# Shaping a minibinder for a DUF6894 domain-containing protein

The target is a DUF6894 domain-containing protein from an unclassified Methylobacterium.

Target sequence: MKLYFDFDDGRTQLRDEEGIDLPDVETARTEVLKTLGEIAKDALPKSDQQAFRATVRNASGDVVYSAKVTISGEQHEPSRT

Starting binder, the first template: MSELEKRIAELARIQMLSHLKARRVIDAIKEKAENGEDTSELEREARTLRQIYKEARAEQERLVKEAQ

Every structure here is a computed model, and every binding outcome is a prediction drawn from such models, not a measurement.

## Polar contacts on the two helices

What happens when the binder takes aspartate 27 to leucine in helix 1, with arginine 57 to asparagine and valine 64 to tyrosine in helix 2?

Result: The variant is predicted to bind far worse. In the template, Asp27 hydrogen-bonds to target Thr12, Arg57 forms a salt bridge with target Glu18, and Val64 rests against target Asp21. The variant cannot be placed reliably on the target, and no single mutation can be blamed.

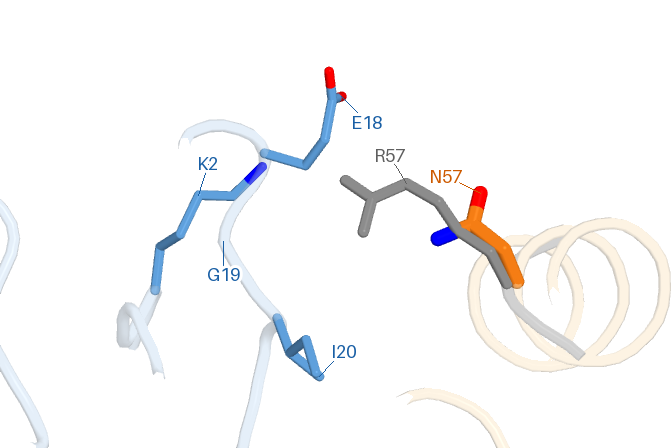
Arginine 57 to asparagine, overlaid on the template's pose near target Lys2, Glu18 and Gly19, with the old side chain gray, the new one orange and target residues blue. The close-ups each come from a single predicted structure, whose polar contacts are dashed; some don't hold up in repeat predictions, and the text doesn't count them.

How does arginine 23 to glutamine, in helix 1, fare alone?

Result: It is predicted to weaken binding greatly. Gln23 still touches target Thr12 but lacks arginine's hydrogen bond to the backbone of target Gln13, perhaps because it is too short.

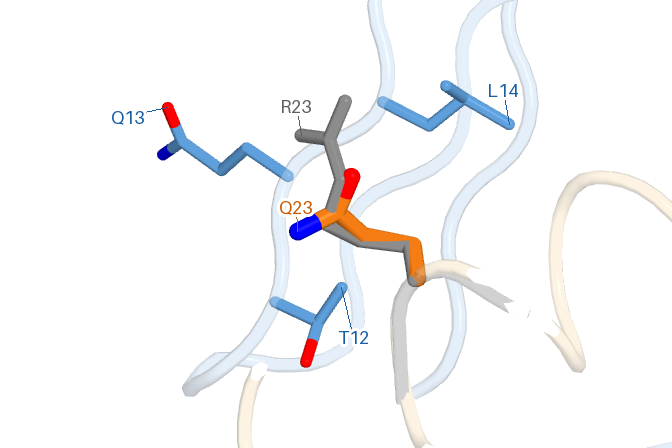
Arginine 23 to glutamine, beside target Thr12, Gln13 and Leu14.

What about leucine 17 to tryptophan in helix 1, paired with arginine 57 to asparagine?

Result: The predicted effect is strongly negative. The template's Leu17 lies against target Thr35 and Glu38, while its Arg57 hydrogen-bonds to the backbone of target Glu18 and Gly19. No dependable model shows what the replacements do.

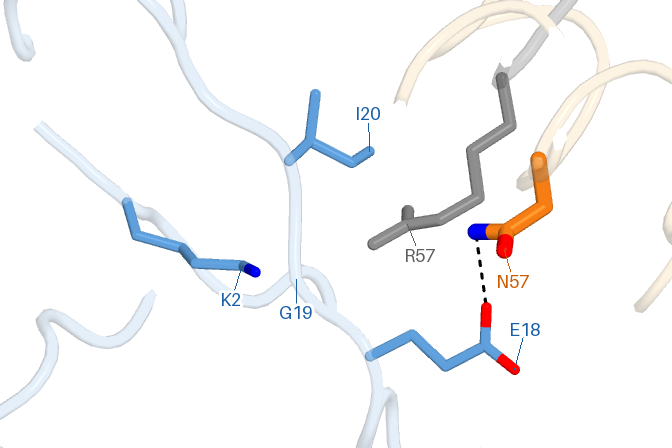
Arginine 57 to asparagine, near target Glu18, Gly19 and Ile20.

What does arginine 24 to leucine do in helix 1?

Result: It is predicted to impair binding severely. Arg24 forms a salt bridge with target Asp9 and touches target Thr12, whereas Leu24 makes no lasting contact. Binder Leu17 and Lys21 gain packing against target Ile39, but binder Arg57 loses its backbone hydrogen bond to target Glu18. Depriving Asp9 of a polar partner is a plausible cost.

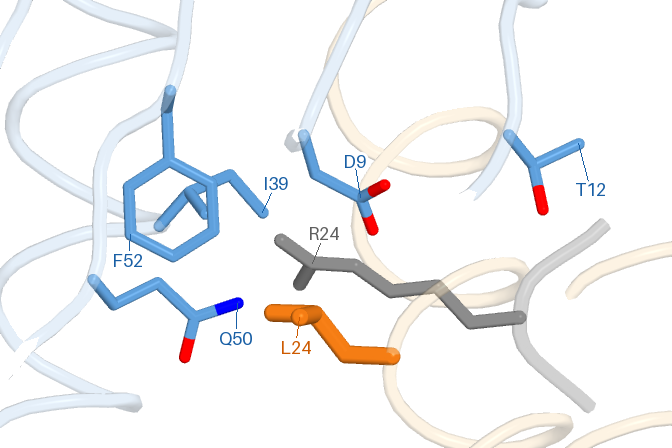
Arginine 24 to leucine, with target Asp9, Thr12 and Ile39.

Suppose arginine 23 to phenylalanine and arginine 24 to histidine come with glutamine 60 to arginine in helix 2. What follows?

Result: Predicted binding is far worse, and no trustworthy complex emerges. The replaced residues supply the salt bridge to target Asp9 and hydrogen bonds to the backbone of target Gln13 and Asp21, so polar contacts on both helices are at risk.

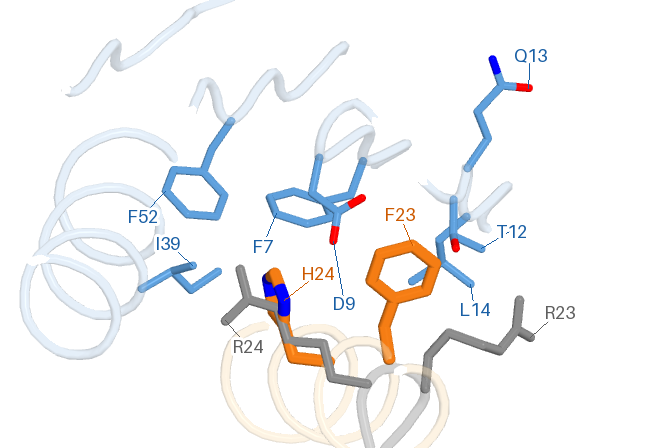
Arginine 23 to phenylalanine and arginine 24 to histidine, near target Asp9, Thr12 and Gln13.

## The packing face of helix 1 and its surroundings

How does leucine 17 to tryptophan behave by itself?

Result: This mutation is predicted to diminish binding sharply. Trp17 keeps contact with target Glu38 but loses Thr35. Farther off, binder Ala12 leaves target Ile20, and binder Glu31 loses its salt bridge to target Arg11. The bulky ring may disturb how the whole helix sits.

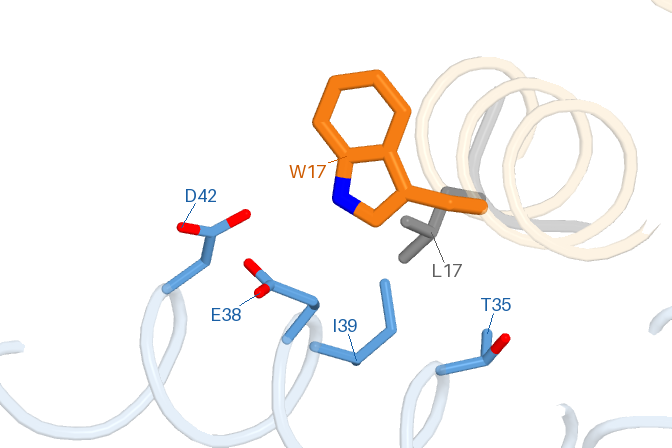
Leucine 17 to tryptophan, beside target Thr35, Glu38 and Ile39.

What comes of alanine 9 to serine and methionine 16 to leucine in helix 1, plus glutamine 60 to tyrosine?

Result: The combination is predicted to bind much worse, with no reliable placement. The template's Met16 nestles among target Phe5, Phe7, Glu31 and Thr35. Branched leucine may fit there less well than flexible methionine, although the other mutations could be responsible.

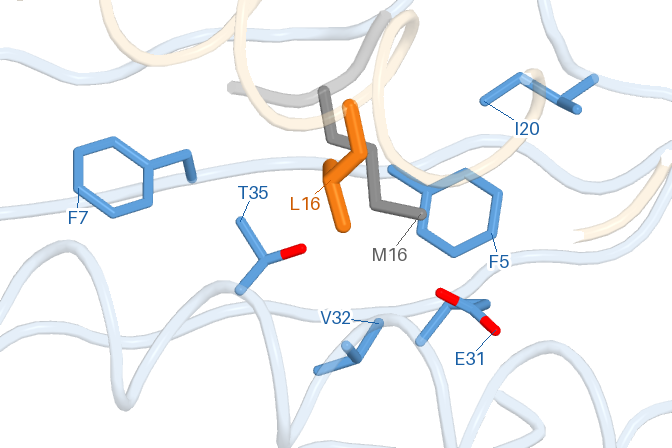
Methionine 16 to leucine, among target Phe5, Phe7, Glu31 and Thr35.

How does helix 1 respond to arginine 13 to valine with histidine 19 to asparagine?

Result: The pair is predicted to weaken binding greatly. In the template, Arg13 forms a salt bridge with target Glu31 and His19 touches target Leu14. Valine cannot supply that charge, but the variant's position is too uncertain to trace its contacts.

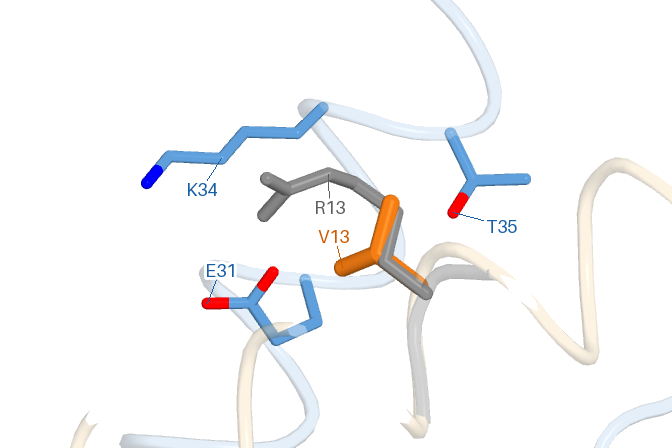
Arginine 13 to valine, overlaid on the template's pose near target Glu31, Lys34 and Thr35.

Where does leucine 17 to phenylalanine with histidine 19 to leucine lead?

Result: The predicted effect is negative. Phe17 keeps target Glu38 but trades Thr35 for Ile39. Leu19 still touches target Leu14, while binder Leu20 no longer does. New packing of binder Glu5 against target Pro23, and of binder Lys21 against target Asp42, apparently does not compensate.

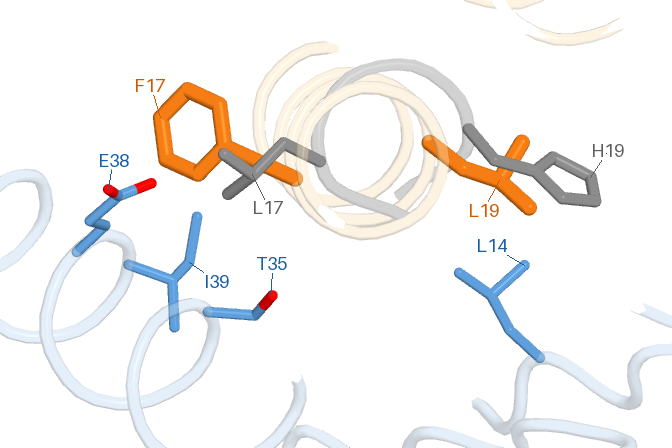
Leucine 17 to phenylalanine and histidine 19 to leucine, with target Leu14, Thr35, Glu38 and Ile39.

What if leucine 17 to isoleucine and leucine 20 to isoleucine join glutamine 60 to tryptophan?

Result: Together they are predicted to impair binding heavily. Ile17 retains leucine's partners, Trp60 lies against target Ile20 and Asp21 without glutamine's hydrogen bond, and binder Tyr53 gains a hydrogen bond to target Glu18. However, binder Ile20 loses target Leu14, and binder Met16 loses target Phe7 and Thr35. Looser central packing may outweigh the gains.

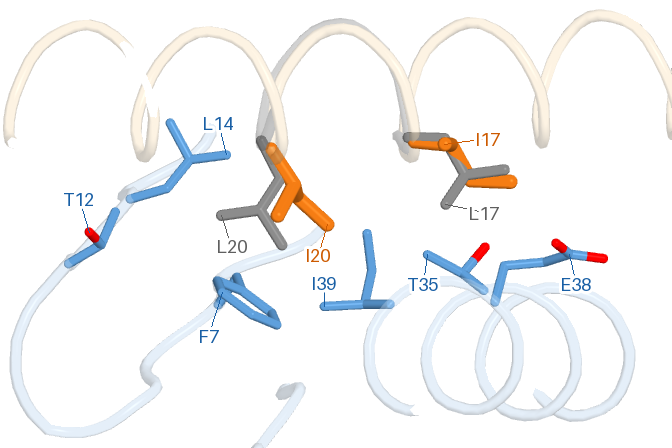
Leucine 20 to isoleucine and leucine 17 to isoleucine, with target Phe7, Leu14, Thr35 and Ile39.

What is the effect of alanine 9 to leucine alone?

Result: The variant is predicted to bind far worse. Binder Ala9 sits against target Glu31, where a larger side chain may lack room. Without a dependable model of the complex, crowding remains an inference.

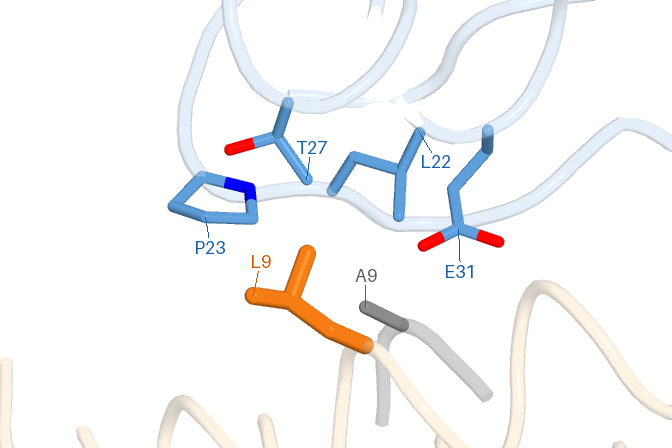
Alanine 9 to leucine, near target Leu22, Pro23, Thr27 and Glu31.

How does arginine 13 to asparagine fare alongside tyrosine 53 to asparagine and valine 64 to lysine in helix 2?

Result: The predicted effect is strongly negative, and the binder's placement is unresolved. Asn13 lacks the charge that pairs with target Glu31. The template's Tyr53 only grazes target Glu18 and its Val64 meets target Asp21, but their replacements may also contribute.

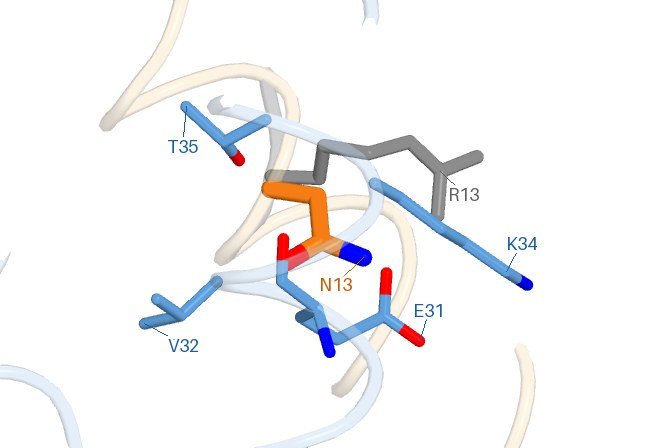
Arginine 13 to asparagine, overlaid on the template's pose near target Glu31 and Lys34.

What about alanine 12 to leucine with leucine 17 to valine, both in helix 1?

Result: These mutations are predicted to diminish binding greatly, leaving no credible bound arrangement. The template's Ala12 tucks against target Ile20 and Leu22. Leucine might crowd that spot, or the shorter Val17 might not reach target Thr35 and Glu38.

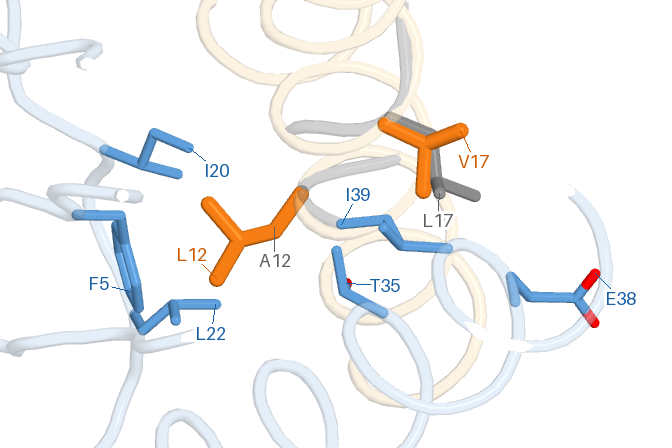
Alanine 12 to leucine and leucine 17 to valine, overlaid on the template's pose near target Ile20, Leu22, Thr35 and Glu38.

## The strand at target Asp21 and the polar flanks

With the starting design still the template, what does glutamine 60 to histidine do?

Result: It is predicted to improve binding, and the variant becomes the template. His60 keeps the hydrogen bond to the backbone of target Asp21 and adds packing against target Ile20 and Asp21. A compact polar ring seems to suit this strand by doing both jobs.

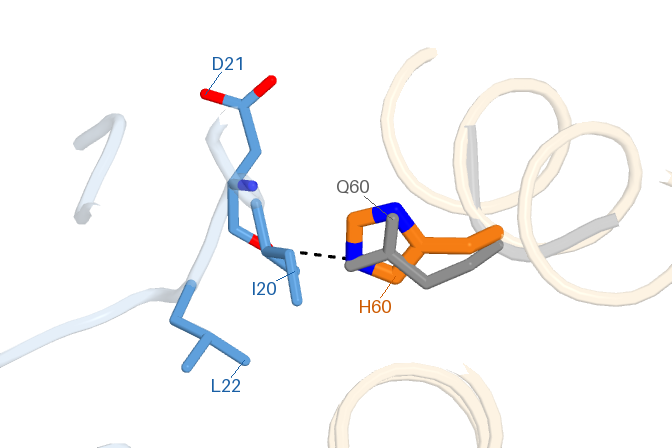
Glutamine 60 to histidine, beside target Ile20, Asp21 and Leu22.

What follows from histidine 19 to asparagine and arginine 24 to glutamine, with glutamate 45 to alanine in helix 2?

Result: The variant is predicted to bind better, so all three mutations join His60 in the template. Asn19 maintains contact with target Leu14. Gln24 still touches target Thr12 and replaces the salt bridge to target Asp9 with a hydrogen bond, which leucine could not offer. Binder position 45 has no stable target contact before or after, and binder Arg13 loses a salt bridge to target Glu38. The contacts do not readily explain the gain.

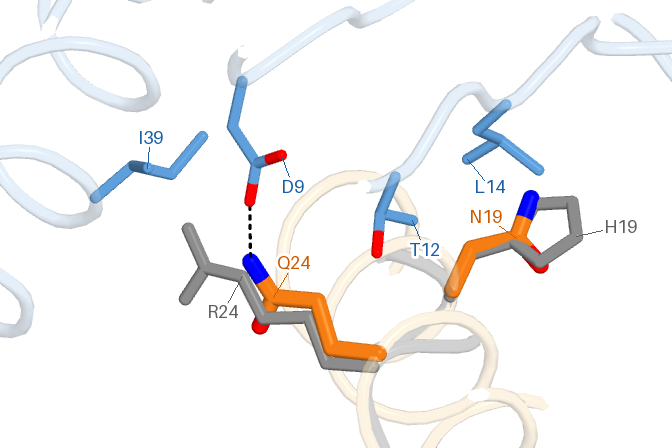
Arginine 24 to glutamine and histidine 19 to asparagine, with target Asp9, Thr12 and Leu14.

How does this template take asparagine 19 to methionine with histidine 60 to tyrosine?

Result: The pair is predicted to weaken binding severely, and the complex cannot be modeled with confidence. Tyrosine may be too long to reproduce histidine's hydrogen bond to target Asp21, but the mutation beside target Leu14 could matter as much.

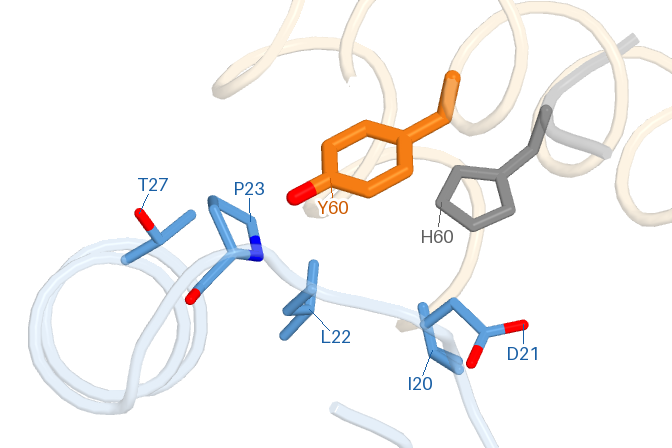
Histidine 60 to tyrosine, near target Ile20, Asp21 and Leu22.

What happens with arginine 13 to threonine on its own?

Result: Predicted binding is far worse. Arg13 pairs with target Glu31 and leans on target Lys34 despite their like charges, whereas Thr13 holds no consistent contact. The binder shifts, and its own Glu31 loses the salt bridge to target Arg11. This suggests that Arg13 helps position helix 1.

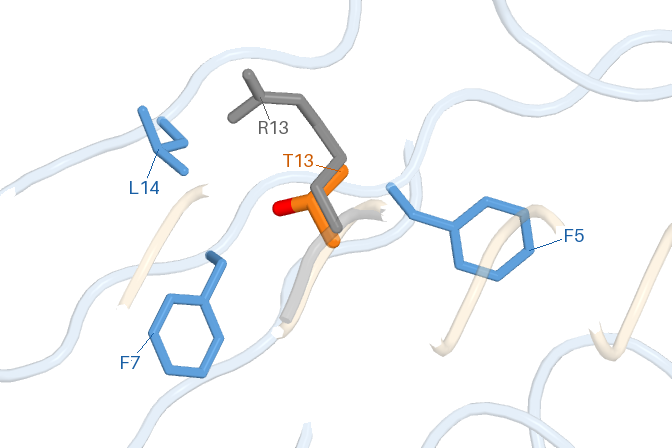
Arginine 13 to threonine, with the old binder overlaid on the new pose and target Phe5, Phe7 and Leu14 drawn.

## The patch around target Phe7 and Ile39

What do leucine 20 to phenylalanine and lysine 21 to arginine do together in helix 1?

Result: They are predicted to strengthen binding, and both are kept. Phe20 retains target Phe7, Leu14 and Ile39 and also reaches Asp9 and Thr12, while Arg21 preserves the salt bridge with target Asp42. The ring probably fills this largely hydrophobic patch more fully, though neither mutation is tested alone.

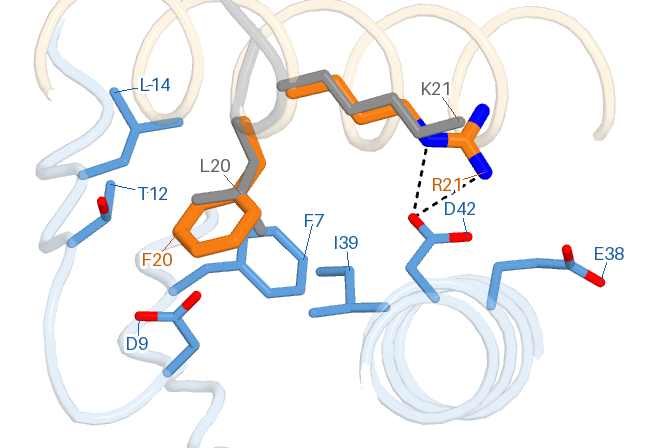
Leucine 20 to phenylalanine and lysine 21 to arginine, with target Phe7, Leu14, Ile39 and Asp42.

## The whole interface

The best design carries Asn19, Phe20, Arg21, Gln24, Ala45 and His60. It is predicted to bind far better than the start, with a confidently modeled interface.

Final sequence: MSELEKRIAELARIQMLSNFRARQVIDAIKEKAENGEDTSELERAARTLRQIYKEARAEHERLVKEAQ

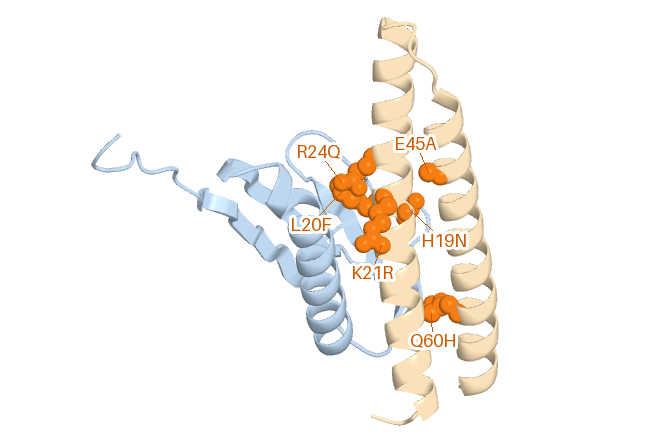
The final complex, with the target pale blue, the binder pale orange and side chains that differ from the start as orange spheres.

The predictions favor a hydrophobic center on binder helix 1: flexible Met16 against target Phe5 and Phe7, Leu17 against target Thr35 and Glu38, and aromatic Phe20 among target Phe7, Leu14 and Ile39. Small alanines appear to suit binder positions 9 and 12, although positions 12, 16 and 20 are changed only in combinations.

Around that center, the favored design matches charges, pairing binder Arg13 with target Glu31, binder Arg21 with target Asp42, and binder Glu31 with target Arg11. It offers polar Gln24 to target Asp9, and His60 both packs against and hydrogen-bonds to the target strand at Asp21. Arginine is favored over glutamine at binder position 23, though its hydrogen bond to target Gln13 is absent from the final model and may not be the reason.

The predictions argue against enlarging binder position 9 to leucine, placing a bulky ring at 17, putting a short uncharged residue at 13, or replacing the polar side chain at 24 with leucine.